User: Which surface of this autophagy-related protein does the minibinder cover?

Target: MAKSSFKLEHPLERRQAEAARIREKYPDRIPVIVEKAERSDIPDIDKKKYLVPADLTVGQFVYVVRKRIKLSAEKAIFIFVKNSLPPTAAMMSAIYEENKDEDGFLYMTYSGENTFGSV

Starting binder: SEEKKEEVRRKIEEMKEAAARGDIESLEAVFEEMLNKQDFLDDDDDDDELAELIYILYKVFFFLLDFLRALNQ

Structure prediction before any mutation:
């Protein structure tokens, strides 16, 4: 499986056109796709596409995702970009420029587990 | 769509009012309510005014939250 249901539902050319249009029209915002890691028991998110201010920090966006999925305060959430945990103090614009997909979206995966281990 | 825009405008004002009282709990509750009610961050971007209001909602919320938390230190 390609691991992204957004990519499975939308052809590359359409994703590219959409991301390019958004970035041209709203240069101060970042188009983000948020999806749940396959094996996590954390709640699913029913809305995948986010258009976030470019100067939001990663930590601020994690706050948004927590509230959107209504995660209990005692439960951990980890948000990954290309299998790595981005720094919480980093700006979303910096994460975007380093990690944007070929289609122009930033893909983020959330999980209830830190899977950073080697196994 | 006009109902969505009016609701976002009202919630922005509610956040400002909560912040004026120093009420972090109410500020967070208003923001959470907007996040949960709506897919207003959808890919339908032909409503420029709604897109701008949502941008403002994010910016106002995090500015006020950070400001109030700094005052409590």
């Amino acid at each position: 499986m390609a691991k992204s249901s957004f990519k499975l539902e939308h052809p590359l050319e359409r994703r590219q056109a959409e991301a390019a249009r958004i970035r041209e029209k709203y240069p101060d915002r970042i188009p983000v796709i948020v999806e749940k890691a396959e094996r996590s028991d954390i709640p699913d998110i029913d809305k995948k596409k986010y258009l976030v201010p470019a100067d939001l920090t990663v930590g601020q966006f994690v706050y948004v995702v927590r509230k959107r999925i209504k995660l209990s305060a005692e439960k951990a959430i980890f948000i990954f970009v290309k299998n790595s945990l981005p720094p919480t103090a980093a700006m979303m614009s910096a994460i975007y420029e380093e990690n944007k997909d070929e289609d122009g979206f930033l893909y983020m995966t959330y999980s209830g587990e830190n899977t950073f281990g080697s196994v | 769509s006009e109902e969505k825009k009016e609701e976002v405008r009202r919630k922005i004002e509610e956040m400002k009012e909560a912040a004026a009282r120093g009420d972090i709990e109410s500020l967070e509750a208003v923001f959470e309510e907007m996040l949960n009610k709506q897919d207003f961050l959808d890919d339908d971007d032909d409503d420029d005014e709604l897109a701008e209001l949502i941008y403002i909602l994010y910016k106002v919320f995090f500015f006020l939250l950070d400001f109030l938390r700094a005052l409590n230190q």

Expert: Its second and third helices cover a largely nonpolar patch around target Pro53, Tyr63 and Val64, while the acidic loop between them runs past target Arg21, Lys25, Lys47 and Lys49. All structures and mutation effects here come from computational prediction, not measurement. Each step mutates the parent, the best binder so far.

User: What happens with aspartate in place of Glu32 and valine in place of Tyr55?

Expert: Predicted affinity falls, so the starting design remains the parent. Asp32 adds a salt bridge to target Lys67. Valine still touches target Arg29 and Pro53 but no longer reaches Asp28, and the lost ring may outweigh the new charge pair.

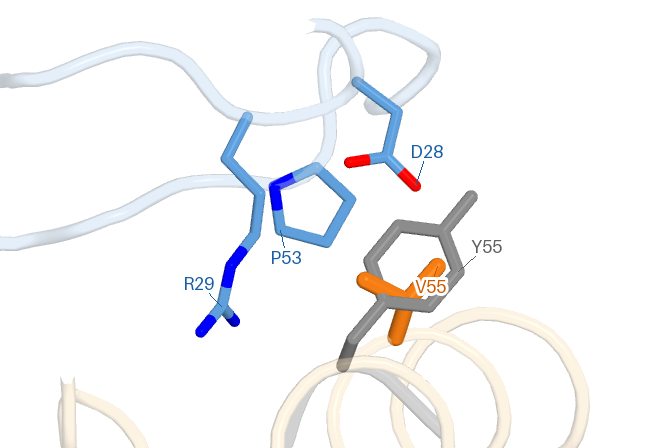
Valine in place of Tyr55 near target Asp28, Arg29 and Pro53, with the old side chain gray, the new one orange and target residues blue. Each close-up shows one of several predicted models, with close polar atoms joined by dashes; only those that persist from model to model count as bonds in the text.

User: And phenylalanine in place of Glu28, with aspartate in place of Tyr55?

Expert: Predicted affinity falls sharply, and neither is kept. The complex cannot be modelled reliably, so the new contacts are unknown. Phenylalanine cannot reproduce Glu28's hydrogen bond to target Tyr63, and aspartate might be repelled by target Asp28.

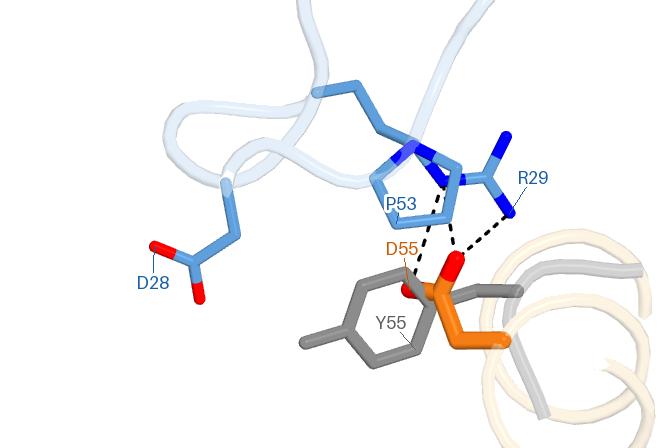
Aspartate in place of Tyr55, with target Asp28, Arg29 and Pro53.

User: What about lysine in place of Glu28 and glycine in place of Ala51?

Expert: The pair lowers predicted affinity and is dropped. Lysine only grazes target Tyr63, losing the hydrogen bond. Glycine keeps the backbone bond to target Arg29 but has no methyl group to rest against Tyr26, and it may also loosen the helix.

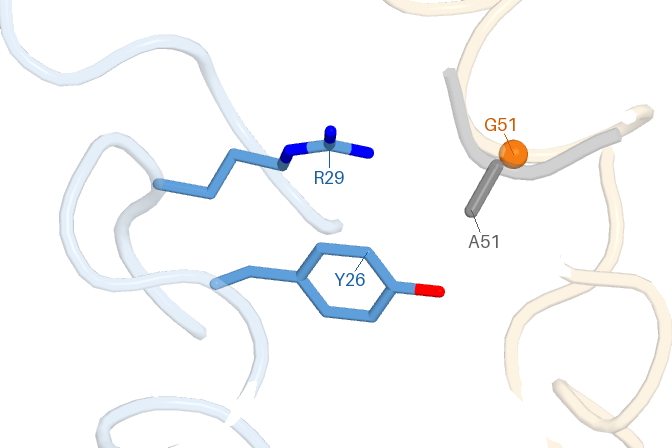
Glycine in place of Ala51, beside target Tyr26 and Arg29.

User: How does arginine in place of both Leu35 and Tyr58 fare?

Expert: There is a large fall in predicted affinity, with no trustworthy placement of the binder. In the parent, which stays, both residues lie against target Val64, and Tyr58 also covers target Pro53. Charged groups probably suit this greasy patch poorly, especially with target Lys67 and Arg68 nearby.

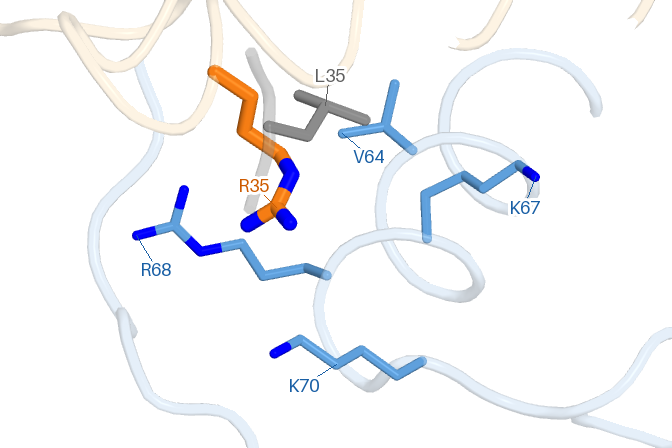
Arginine in place of Leu35, with target Val64, Lys67, Arg68 and Lys70.

User: What comes of glutamine in place of Asn36 and glutamate in place of Ile54?

Expert: Predicted affinity falls, leaving the parent unchanged. Gln36 stays against target Lys70 and adds a hydrogen bond to the backbone of target Lys67. Position 54 has no lasting target contact either way, so glutamate might instead disturb the binder's own packing.

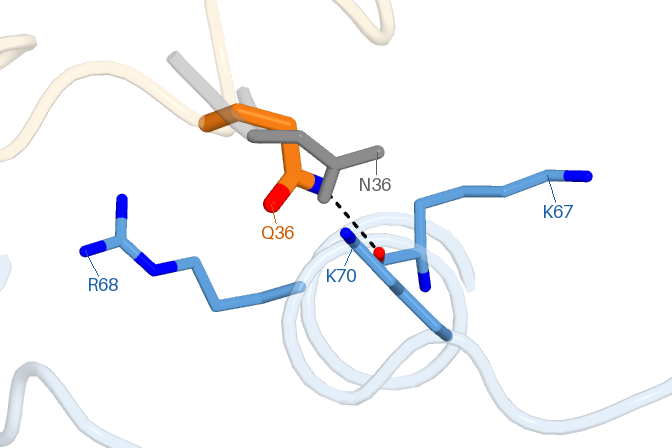
Glutamine in place of Asn36, near target Lys67, Arg68 and Lys70.

User: And glycine in place of Glu28, with lysine in place of Tyr55?

Expert: This step brings a steep fall in predicted affinity and is discarded. Lysine forms a salt bridge with target Asp28 but gives up the ring's packing across Asp28, Arg29 and Pro53. Glycine loses the hydrogen bond to target Tyr63. The new charge pair apparently cannot repay these losses.

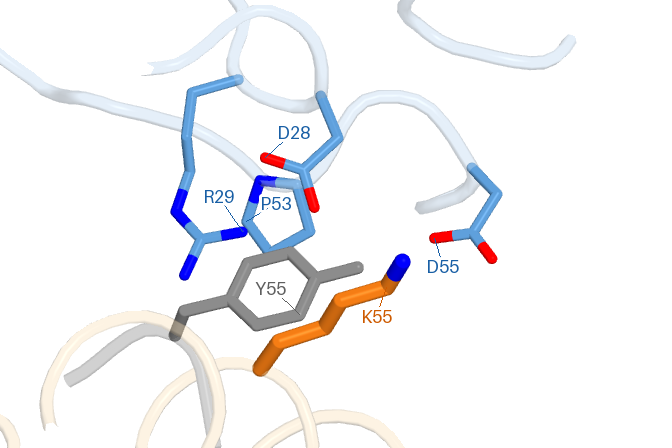
Lysine in place of Tyr55, with target Asp28, Arg29, Pro53 and Asp55.

User: What about glutamine in place of Leu35 and tyrosine in place of Asp48?

Expert: Predicted affinity falls far below that of the parent, which is retained. Polar Gln35 keeps the backbone bond to target Arg68 but leaves Val64. Tyr48 merely leans on target Lys25 and Tyr26, where aspartate makes a salt bridge and a hydrogen bond respectively. Either loss could matter.

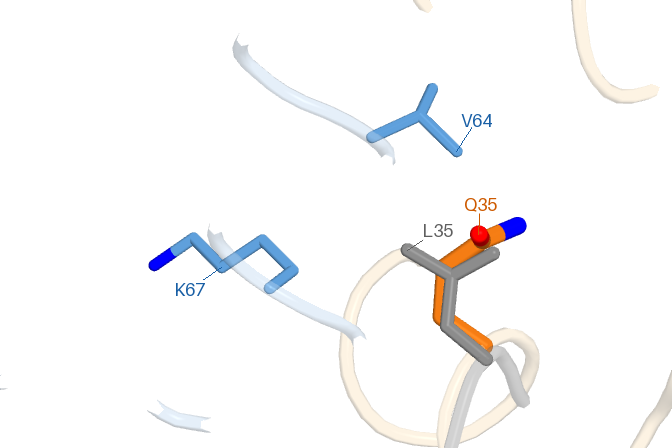
Glutamine in place of Leu35, beside target Val64 and Lys67.

User: How about aspartate in place of Asn36 and tyrosine in place of Asp43?

Expert: Predicted affinity holds about level, and the parent stays. Asp36 pairs with the positive charge of target Lys70. Tyr43 exchanges a salt bridge to target Lys49 for contact with Leu51, and removes a negative charge near target Glu18. Gains and losses may cancel.

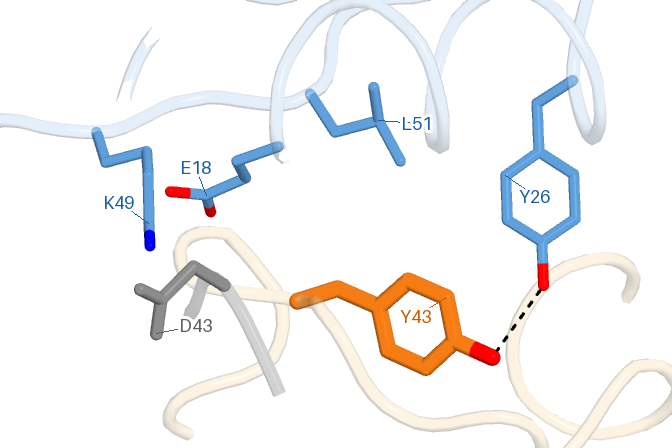
Tyrosine in place of Asp43, with target Glu18, Tyr26, Lys49 and Leu51.

User: What does glutamine in place of both Phe31 and Glu32 do?

Expert: It lowers predicted affinity greatly, so both mutations are dropped. Phe31 nestles against target Tyr63 and Val64, whereas Gln31 finds no stable partner. Gln32 hydrogen-bonds to target Lys67, but that seems a poor substitute for the lost nonpolar contact.

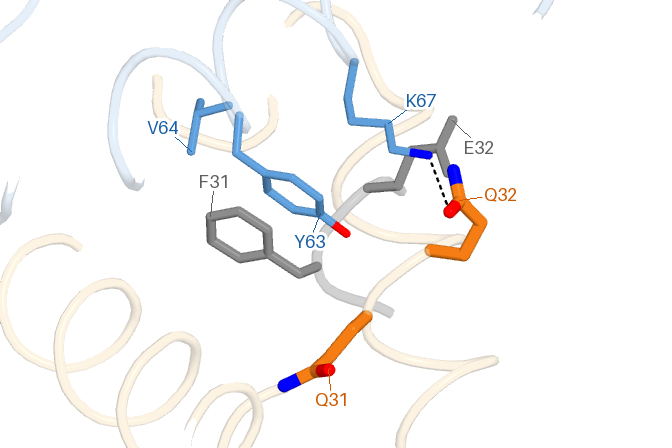
Glutamine in place of Phe31 and Glu32, near target Tyr63, Val64 and Lys67.

User: And methionine in place of Leu35, with tyrosine in place of Phe62?

Expert: Predicted affinity falls, and the parent stands. Methionine preserves leucine's contacts and also reaches target Lys67. Tyr62 gains a hydrogen bond to the backbone of target Gln60 but loses touch with Tyr63 and Val64. Accommodating the hydroxyl may draw the ring off that patch.

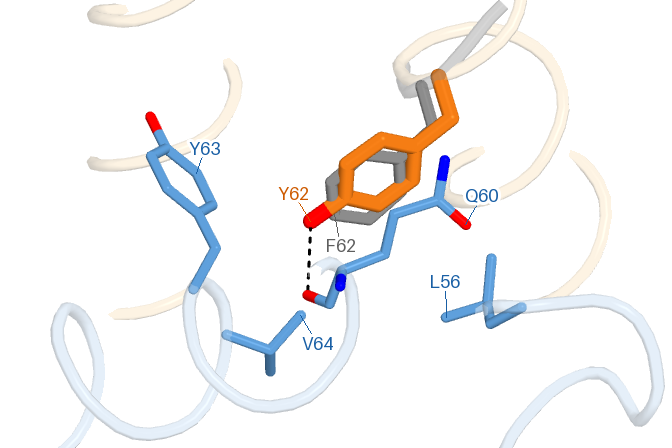
Tyrosine in place of Phe62, with target Leu56, Gln60, Tyr63 and Val64.

User: What follows from glutamate in place of Asn36 and methionine in place of Tyr58?

Expert: Predicted affinity is essentially unchanged, and neither is adopted. Glu36 adds a salt bridge to target Lys70, while Met58 keeps contact with target Pro53 but not Val64. Position 58 may tolerate another hydrophobic side chain, or the salt bridge may mask a cost.

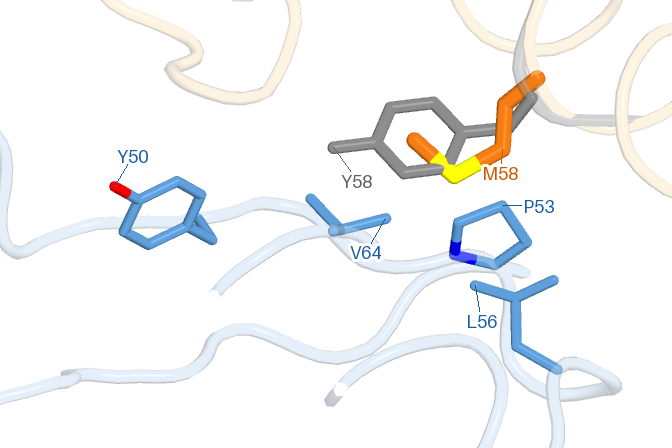
Methionine in place of Tyr58, among target Tyr50, Pro53, Leu56 and Val64.

User: What about tryptophan in place of Tyr55 and tyrosine in place of Phe61?

Expert: A large fall in predicted affinity rules the pair out. No dependable pose emerges, so contacts cannot explain it. Tryptophan may be too bulky for tyrosine's seat by target Arg29 and Pro53, or an added hydroxyl may be unwelcome where Phe61 meets target Tyr63.

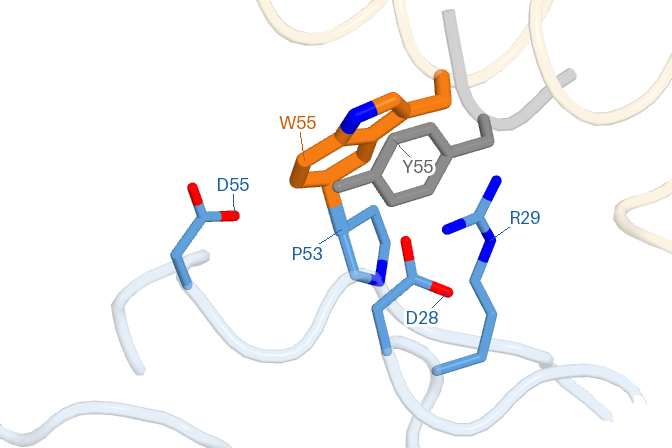
Tryptophan in place of Tyr55, with target Asp28, Arg29, Pro53 and Asp55.

User: And tyrosine in place of both Asp42 and Phe61?

Expert: Predicted affinity falls steeply, and the parent carries on. Tyr42 trades a salt bridge with target Lys47 for broad packing that includes Ile22, Tyr50 and Leu51. Tyr61 hydrogen-bonds to target Tyr63, while binder Phe31 loses contact with that ring and binder Asp43 loses its bridge to target Lys49. These disruptions may outweigh the added packing.

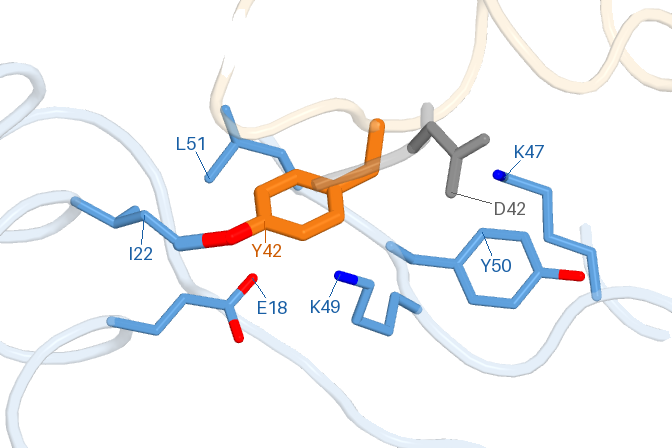
Tyrosine in place of Asp42, with target Glu18, Ile22, Lys47, Lys49, Tyr50 and Leu51.

User: How do leucine in place of Ala51 and isoleucine in place of Tyr55 fare?

Expert: Together they lower predicted affinity sharply and are set aside. Leucine touches the same residues as alanine, but isoleucine misses target Asp28. Farther along the helix, binder Lys59 slips off target Pro53 and binder Asp66 loses its hydrogen bond to target Gln60, suggesting that the helix sits differently.

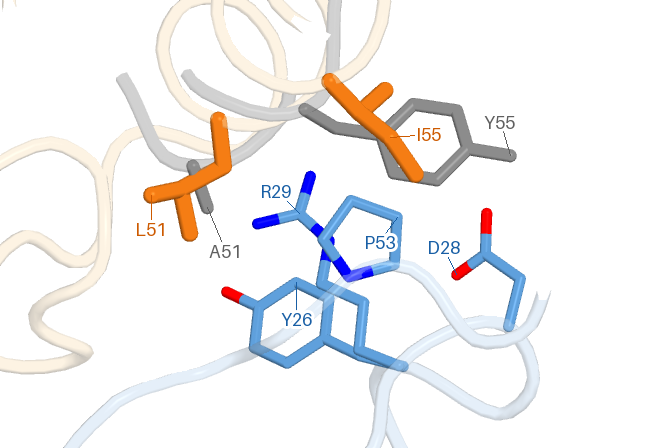
Isoleucine in place of Tyr55 and leucine in place of Ala51, near target Tyr26, Asp28, Arg29 and Pro53.

User: What happens with glutamine in place of Asn36 and glutamate in place of Asp43?

Expert: Predicted affinity rises, and this design becomes the parent. Gln36 again reaches the backbone of target Lys67. Glu43 has no persistent contact, giving up the bridge to target Lys49 but perhaps escaping repulsion from target Glu18. Since Gln36 accompanies a fall when paired with Glu54, its companion seems to matter, and neither mutation can take sole credit.

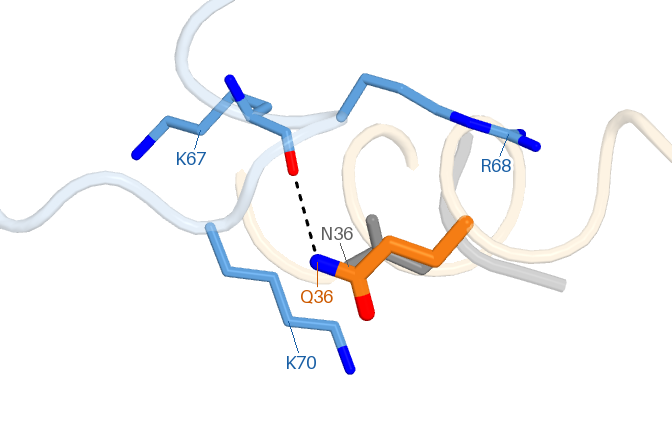
Glutamine in place of Asn36, beside target Lys67, Arg68 and Lys70.

User: And glutamine in place of Glu13, with proline in place of Leu41?

Expert: Predicted affinity rises above the new parent's, and both are carried forward. Position 13 makes no regular target contact before or after. Leu41 has none in this parent either, but Pro41 settles against target Ile22, Tyr26 and Leu51, with a backbone hydrogen bond to Arg21. Binder Phe40 gains contact with target Glu18, Ile22 and Pro31. Rigid proline may shape the loop to seat that ring, though its effect is not isolated.

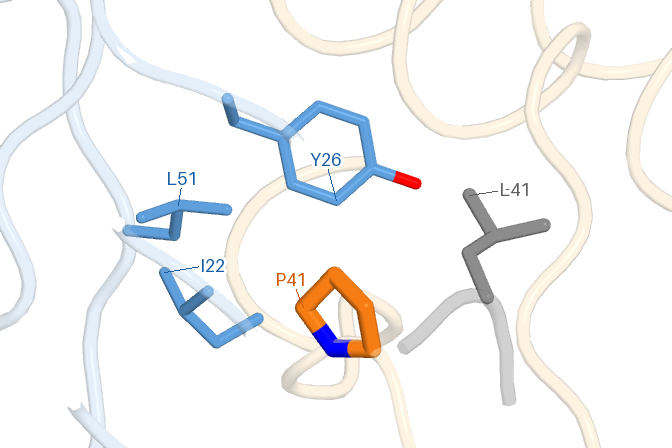
Proline in place of Leu41, with the old binder overlaid on the new pose, near target Ile22, Tyr26 and Leu51.

User: Which design is best overall?

Expert: The one carrying Gln13, Gln36, Pro41 and Glu43. Its predicted affinity is far above the starting binder's, and its interface is modelled with confidence.

Final binder: SEEKKEEVRRKIQEMKEAAARGDIESLEAVFEEMLQKQDFPDEDDDDDELAELIYILYKVFFFLLDFLRALNQ

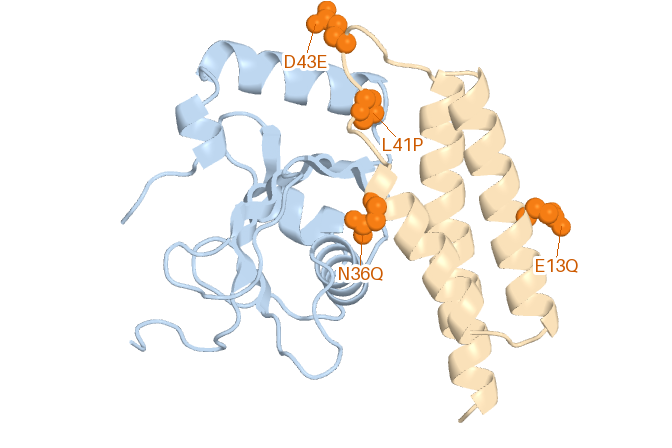
The whole final complex, with the target pale blue, the binder pale orange and side chains that differ from the start as orange spheres.

User: What does this target want from a binder?

Expert: The predictions favor a hydrophobic helical face. Binder Phe31, Leu35, Phe61 and Phe62 cover the patch around target Tyr63 and Val64, while binder Tyr55 and Tyr58 meet target Pro53. In the loop, they favor binder Phe40 and Pro41 against the nonpolar surface around target Ile22 and Leu51.

Around the rim, they favor acidic binder residues: Asp46, Asp48 and Glu52 facing the target's Arg21, Lys25 and Arg29, and binder Glu28 hydrogen-bonded to target Tyr63. The best design also keeps a small alanine at 51 and uses glutamine at 36 to reach the target backbone.

Because mutations come in pairs, individual lessons remain inferences. Still, the predictions disfavor polar or charged replacements at binder positions 31 and 35, hydroxyls on the rings at 61 and 62, and every replacement tried for Tyr55. An extra salt bridge or hydrogen bond seldom appears to make up for lost packing.